# Shaping a minibinder against a PadR-family regulator

Our starting design is an 89-residue helical minibinder that lays its third helix across the target, a PadR-family DNA-binding transcriptional regulator from Bacteroidota. Every structure here is computed, and the effect of each sequence change is inferred from those predictions rather than measured.

Target sequence: MYCFFMYICSMHSKELLKGTLSAIILNLLSENEKMYGYQMFQQVKELSDGKILLKDGSLYPALQKMTKNGLLSYKEEYIGKRVRKYYFLTTKGKMEKVRYLEELKDFLTTLNKLVFPEIKLA

Starting binder: GPQTQEHFRQLEALLAQLQALVEEAARDRSDAAGLYRRFDAIEARFGELARLARAQAEADGSSEDLIQIERIRFFFDMLESQFEEILSQ

This is the structural model for those sequences.
């Protein structure tokens, strides 16, 4: 059974989000000491005015990959019988954030010129 | 195998039940005690079934199944967090 969760979580396409999700996660965790999955979802939803909904099954694979690459780490805490994974940036993640955001900014500037040309007259 | 496929089917059914409970709570949270009782029942069944599924995946030596179990658990945790947020308001 396909999870309903995946199809109502984002107004932006999965392809567009996939290219930028790492930068979004890096920025969230640089502004918040630690976050668990639902906190990331809520903050992205609020900051994007509901246009980006990370519940669609893209969040966990991204977190897993970034952890494997050494950008994130996590700590598990028990609340009653439940375990919550709180993610945080490693030293490498903090350093890579600057590079990722600079690269993303340059990419978006380039893409804007290619896709949304403006009439420019000297 | 067949046992692992049945475990995944059951875990996904519990995800659907929790999603439906979350949607119900979002519409009407006046019976918070009843909602929590149903939530606790779903959580208990999920925990037991996830433990059995993990044990079977370990016996099978299947890293793919273990990864899938952890993915399902991540989604379950997100729904639990949403449920708690709704009832905390």

On that helix, binder Phe74 nestles among target Gly37, Leu59, Tyr60 and Leu63, while binder Ser81, Gln82 and Glu85 gather around target Tyr38. Binder Glu84, together with Glu43 from helix 2, forms salt bridges to Arg82 on a target strand.

Each candidate is made from the running best and compared with it. Substitutions are in the binder's helix 3 unless stated otherwise.

## Candidate 1

Problem: Binder Ile67 grazes target Gln64, and Met78 rests against target Phe41. Is I67M + M78L predicted to improve on the starting design?

Solution: No, it is a large step backward, and the model cannot place the binder reliably. Both substitutions remain hydrophobic, so shape may matter, but either could be responsible.

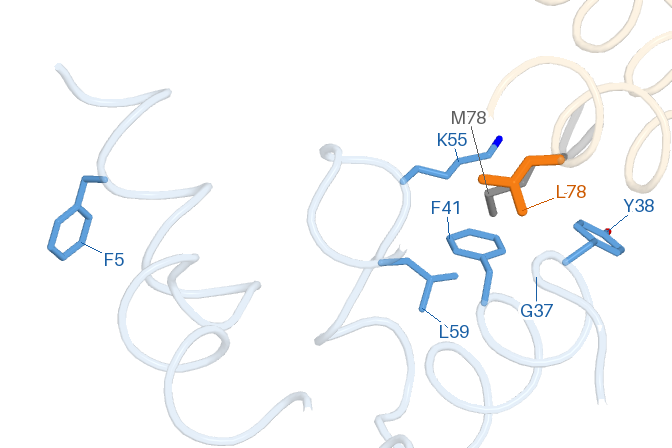
M78L near target Tyr38 and Phe41, with the old side chain gray, the new one orange and target residues blue. Only one of the repeated predictions is pictured each time, with dashes for its possible hydrogen bonds; some don't hold up in repeat predictions, and the text doesn't count them.

## Candidate 2

Problem: Binder Arg71 lies against target Tyr60, and Glu85 hydrogen-bonds to target Tyr38 and Gln42. Does R71K + E85V leave predicted binding intact?

Solution: No, it impairs it severely, leaving no dependable pose. Valine's side chain cannot make glutamate's hydrogen bonds, a plausible cost, though the lysine may contribute.

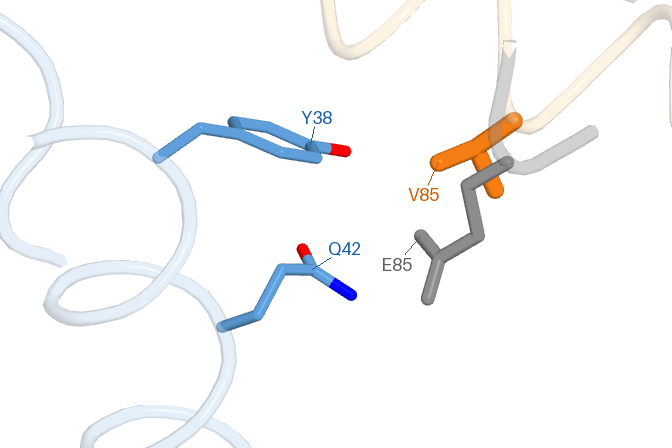
E85V beside target Tyr38 and Gln42.

## Candidate 3

Problem: Binder Met78 touches target Phe41. How should M78F rank against the running best in predicted binding?

Solution: Above it, and we carry M78F forward. Phe78 reaches target Gly37 and Tyr38 as well as Phe41, suggesting that a broad ring fills this aromatic patch better than a flexible chain. Elsewhere, binder Arg73 pairs with target Glu76, though binder Glu70 also approaches that like charge.

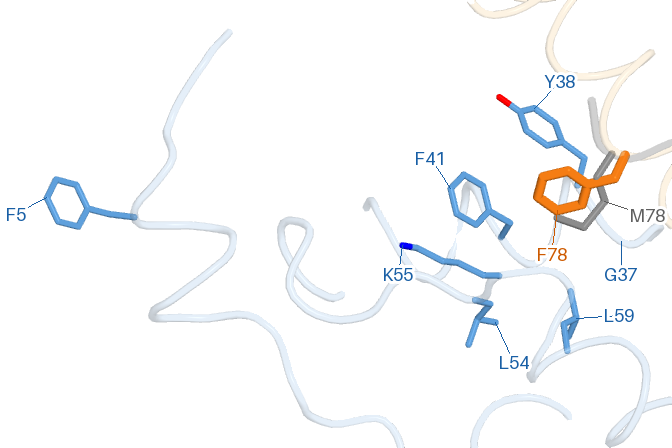
M78F among target Gly37, Tyr38 and Phe41.

## Candidate 4

Problem: Binder Ile67 skims target Tyr60 and Gln64, while Glu70 forms a salt bridge with target Lys85 close to target Glu76. What happens to predicted binding with I67L + E70Y?

Solution: It gets much weaker, and the binder's placement becomes uncertain. A bulky tyrosine may fit poorly at this charged edge, although its effect cannot be separated from the leucine's.

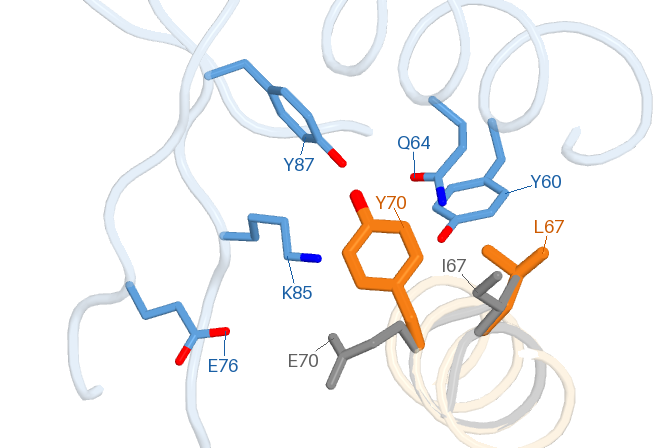
I67L + E70Y laid onto the earlier pose, near target Tyr60, Gln64, Glu76 and Lys85.

## Candidate 5

Problem: Binder Ser81 and Gln82 flank target Tyr38, Ser81 hydrogen-bonds to target Arg84, Glu84 pairs with target Arg82, and Ile67 brushes target Tyr60 and Gln64. Is I67Y + S81V + Q82W + E84W predicted to bind more tightly?

Solution: No, far more weakly, with no trustworthy arrangement. Three large rings arrive and two polar links lose their side chains, so crowding and lost bonding are both possible causes.

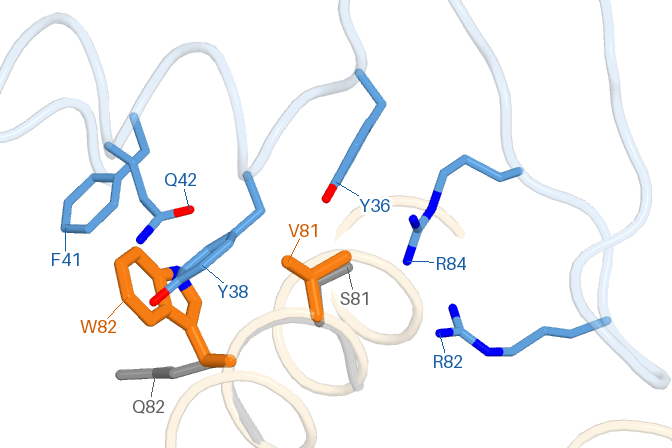
S81V + Q82W overlaid on the earlier pose, near target Tyr38 and Arg84.

## Candidate 6

Problem: Binder Ile67 still only brushes target Tyr60 and Gln64, and Phe75 lies against target Asp56 and Tyr60. Should we expect I67E + F75R to leave binding intact, or change it?

Solution: Change it, for the better, in the prediction, and both substitutions stay. Glu67 hydrogen-bonds to target Tyr60 and Gln64, while Arg75 sits against target Asp56. These polar partners probably suit polar side chains, but the pair shares the credit.

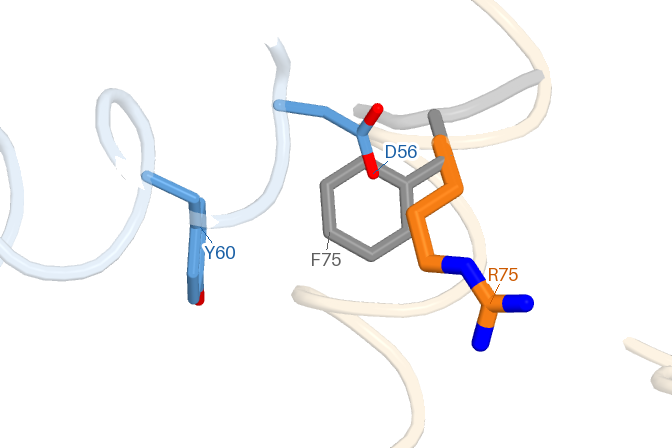
F75R beside target Asp56 and Tyr60.

## Candidate 7

Problem: Binder Arg71 leans on target Tyr60, and Gln82 on target Tyr38. Is R71Y + Q82L predicted to be an improvement?

Solution: No, it is roughly equal, and the running best stands. Each new side chain keeps its tyrosine partner, while binder Phe78 loses some contacts. Both positions seem to allow more than one kind of side chain.

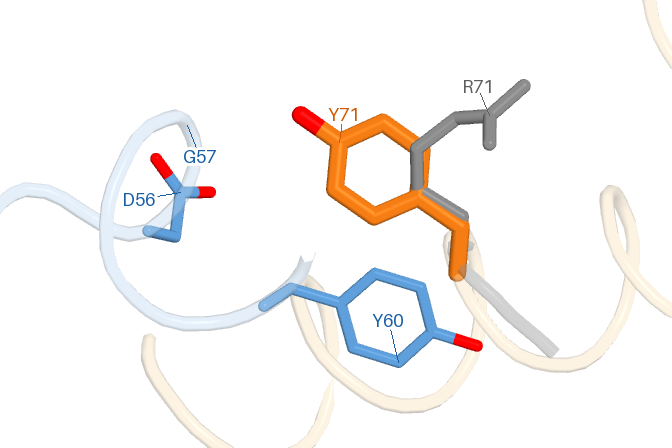
R71Y near target Asp56, Gly57 and Tyr60.

## Candidate 8

Problem: Binder Ala44, in helix 2, has no lasting target contact, and Gln82 touches target Tyr38. Does A44D + Q82M leave predicted binding intact?

Solution: Yes, and it improves it, so we keep both. Asp44 forms a salt bridge with target Lys81, and Met82 stays against target Tyr38. An added acid plausibly suits this basic loop, though neither substitution is tested alone.

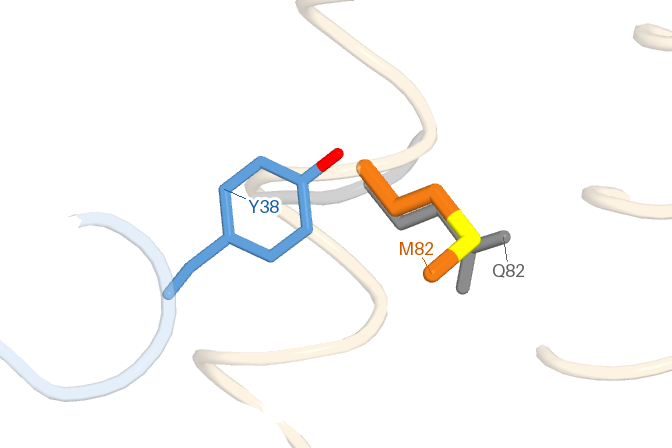
Q82M beside target Tyr38.

## Candidate 9

Problem: Binder Glu70 pairs with target Lys85 near target Glu76, and Glu84 pairs with target Arg82. Where should E70L + E84Q rank in predicted binding?

Solution: Far below the running best. Leu70 only grazes target Tyr60 and Lys85, and Gln84 finds no steady partner. Two salt bridges go with little in return, which may explain the drop without showing that either is indispensable.

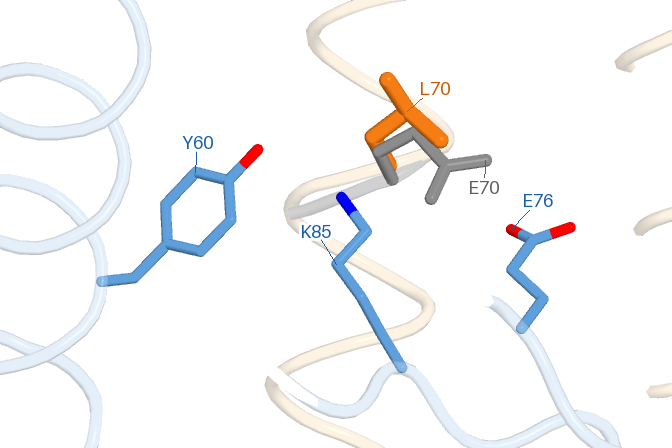
E70L near target Tyr60, Glu76 and Lys85.

## Candidate 10

Problem: Binder Arg75 now lightly touches target Asp56, and Glu84 bridges to target Arg82. What does the model expect of binding if we go with R75F + E84Y?

Solution: It becomes much weaker, and no convincing complex emerges. Rings replace two charges that face opposite charges, perhaps a poor exchange. Phe75 was compatible with a bound pose earlier, so it is unlikely to explain everything.

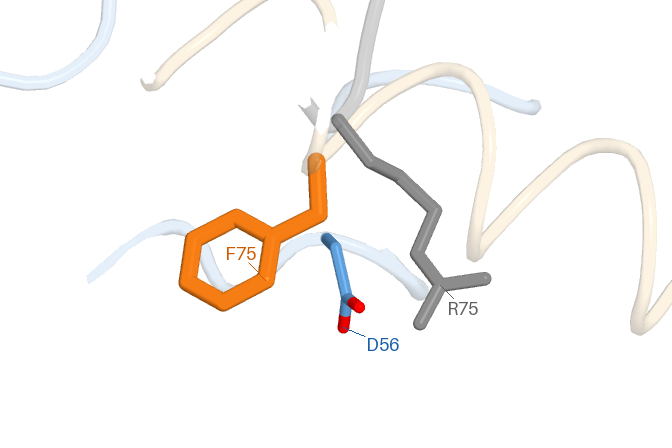
R75F beside target Asp56.

## Candidate 11

Problem: Binder Asp77 and Ser81 bond to target Arg84, Ser81 and Met82 touch target Tyr38, and Glu84 pairs with target Arg82. Is D77Y + S81Y + M82I + E84L predicted to bind more tightly?

Solution: No, much more weakly, and the pose cannot be trusted. Both polar links to target Arg84 give way to bulky tyrosines, a likely cost, but four simultaneous substitutions obscure the cause.

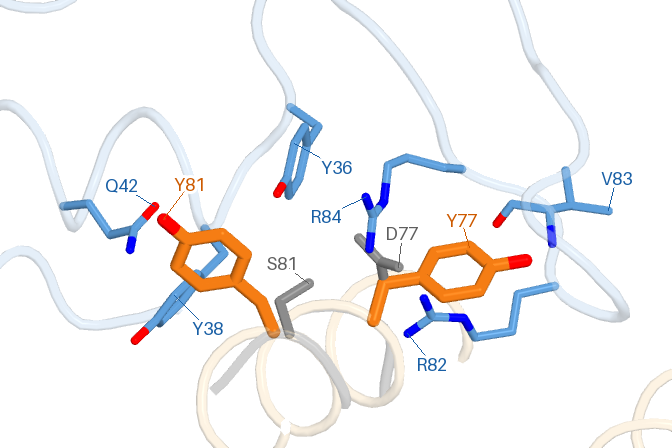
D77Y + S81Y superposed on the earlier pose, near target Tyr38, Arg82 and Arg84.

## Candidate 12

Problem: Binder Asp77 lies against target Arg84 and forms a salt bridge with it. Should we expect D77A to preserve binding, or change it?

Solution: Change it, for the worse, according to the model. Ala77 makes no steady contact. Binder Ser81 also loses its hydrogen bond to target Arg84, and binder Glu80 its salt bridge to target Arg82, suggesting that Asp77 organizes a small polar network.

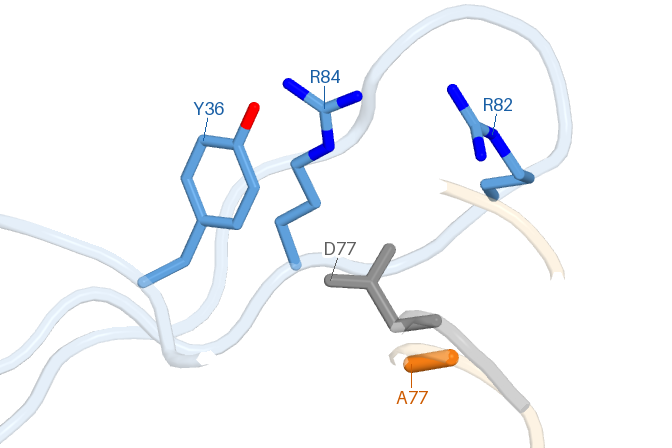
D77A near target Tyr36, Arg82 and Arg84.

## Candidate 13

Problem: Binder Phe74 is surrounded by target Gly37, Asp56, Leu59, Tyr60 and Leu63. Is F74M predicted to improve on the running best?

Solution: No, it is a large step backward, and the binder no longer docks with any certainty. Methionine is also hydrophobic, so this single substitution suggests that the pocket needs the ring's size and flat shape too.

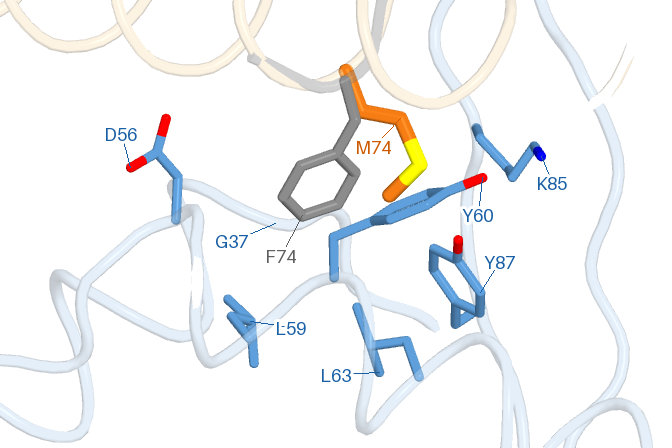
F74M laid onto the earlier pose, among target Gly37, Leu59, Tyr60 and Leu63.

## Candidate 14

Problem: Binder Glu70 sits between attraction to target Lys85 and repulsion from target Glu76, while Arg73 just reaches target Val83. Does E70S + R73E leave predicted binding intact?

Solution: Yes, and it improves it, making a new running best. The pose shifts: Ser70 skims target Tyr60 and Lys85, Glu73 settles against target Val83, and binder Asp77 gains contact with target Arg82. Relief of repulsion cannot be the whole story, since leucine and tyrosine also removed that charge. Serine's small size or the accompanying R73E may make the difference.

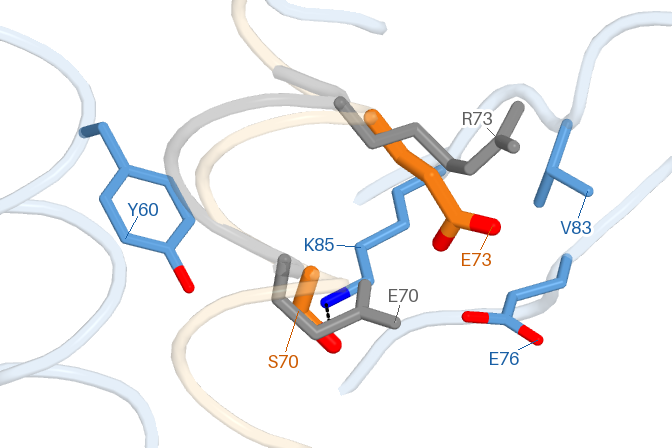
E70S + R73E near target Tyr60, Glu76, Val83 and Lys85.

## Candidate 15

Problem: Binder Glu23, in helix 1, grazes target Cys3. Binder Glu43, in helix 2, and Glu84 pair with target Arg82, and Arg71 touches target Tyr60. How should E23Q + E43D + R71V + E84D rank in predicted binding?

Solution: Below the running best. Asp43 keeps its salt bridge and Val71 still meets target Tyr60, but Gln23 and Asp84 have no steady partners. Shorter side chains may cover the surface less well, though no single substitution can be blamed.

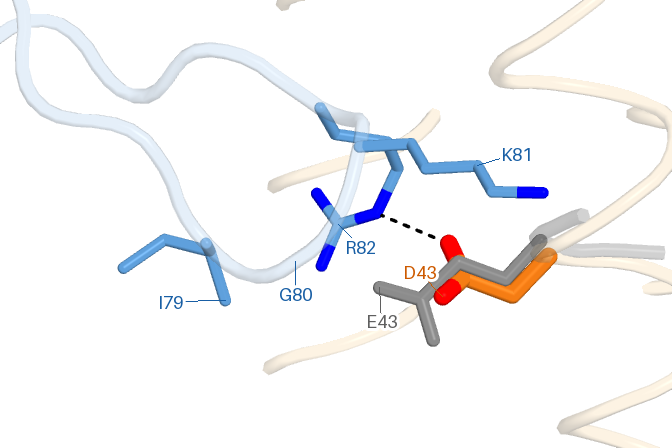
E43D near target Lys81 and Arg82.

## Candidate 16

Problem: Binder Phe74 fills the pocket by target Leu59, Tyr60 and Leu63, and Glu85 hydrogen-bonds to target Tyr38 and Gln42. What happens to predicted binding with F74S + E85Y?

Solution: It weakens sharply, and the model settles on no reliable placement. Serine would leave the pocket largely empty, which may be enough, while tyrosine could also disturb the bonds at position 85.

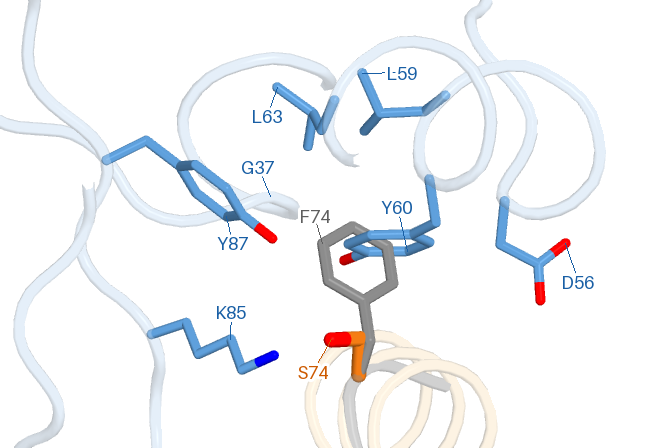
F74S near target Gly37, Leu59, Tyr60 and Leu63.

## Candidate 17

Problem: Binder Glu73 rests against target Val83, next to Phe74 in its largely hydrophobic pocket. Is E73D + F74H predicted to bind more tightly?

Solution: No, far more weakly, with the docking left in doubt. Histidine offers a ring, but a smaller, more polar one, probably ill suited to the target's leucines. The shortened acid may contribute too.

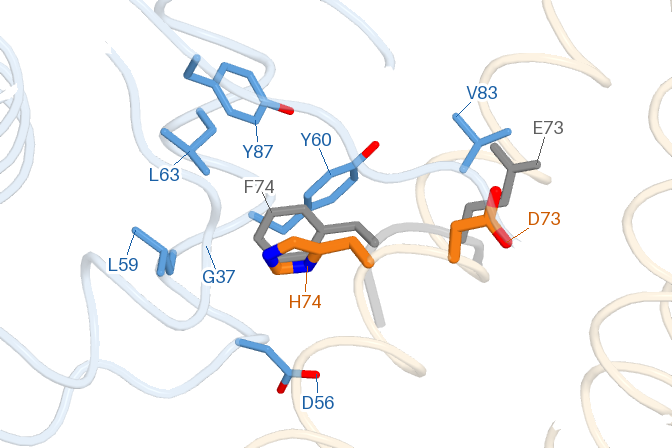
E73D + F74H placed on the earlier pose, near target Leu59, Tyr60, Leu63 and Val83.

## Candidate 18

Problem: Binder Ala26, in helix 1, touches target Cys3. In helix 2, Asp40 has no steady partner, while Glu43 joins helix 3's Glu84 in pairing with target Arg82. Should we expect A26L + D40E + E43A + E84I to leave binding intact, or change it?

Solution: Change it, for the better, in the prediction, and all four are kept. The pose shifts, with Ala43 against target Arg82 and no steady contacts for Leu26, Glu40 or Ile84. Binder Glu48 takes over target Lys81 from Asp44, and binder Phe76 meets target Arg82. The salt bridges from positions 43 and 84 are thus dispensable here, but the contacts do not clearly explain the gain.

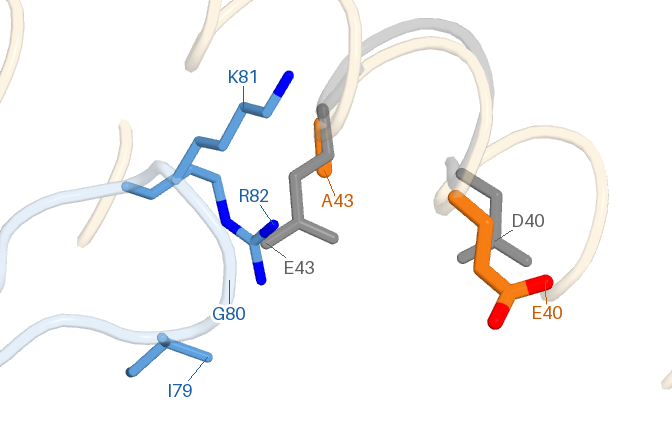
D40E + E43A near target Ile79, Lys81 and Arg82.

## Candidate 19

Problem: Binder Met82 lies against target Tyr38. Is M82D predicted to improve on the running best?

Solution: No, it is roughly equal, so Met82 stays. Asp82 touches and hydrogen-bonds to target Tyr38, but binder Glu85 loses its own bond to that tyrosine, and binder Arg75 its salt bridge to target Asp56. Gains and losses may simply cancel.

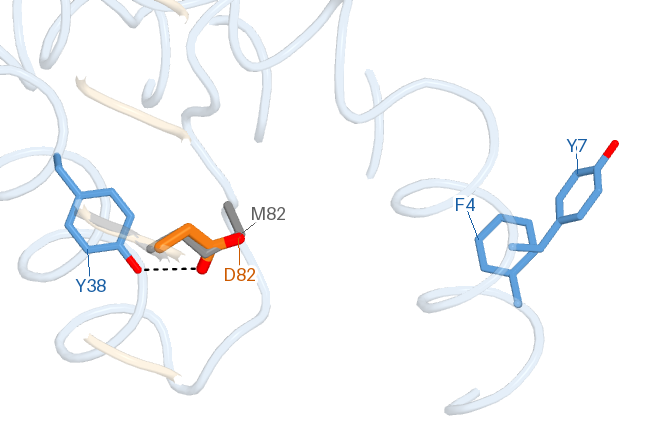
M82D near target Phe4, Tyr7 and Tyr38.

## What this target wants from a binder

The best design overall is candidate 18, which ranks far above the start and has a confidently predicted interface.

Final binder: GPQTQEHFRQLEALLAQLQALVEEALRDRSDAAGLYRRFEAIADRFGELARLARAQAEADGSSEDLEQISRIEFRFDFLESMFIEILSQ

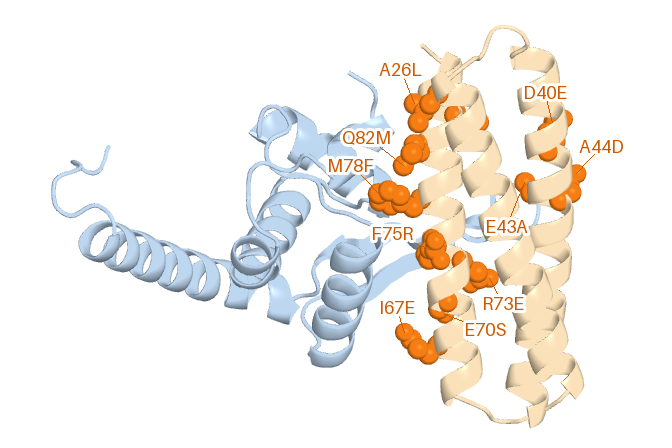
The final complex, with the target pale blue, the binder pale orange and side chains that differ from the start as orange spheres.

The predictions favor two phenylalanines at the center. Binder Phe74 fills the pocket by target Leu59, Tyr60 and Leu63, and Phe78 covers target Gly37, Tyr38 and Phe41. Single substitutions support both.

Around them, the predictions favor matched polar groups, most clearly binder Asp77 against target Arg84. Support is less direct for binder Glu67 at target Tyr60 and Gln64, Arg75 at target Asp56, Ser81 at target Arg84, and Glu85 at target Tyr38 and Gln42. Binder acids also meet the target's basic patch, with Glu48 at Lys81 and Glu80 at Arg82, though the pairings move with the pose. Binder position 82 accepts quite different side chains, and a small serine at 70 works alongside Glu73.

The predictions argue against replacing Phe74, removing the acid at 77, or loading the polar rim with bulky hydrophobic groups, though that last warning rests on combined substitutions.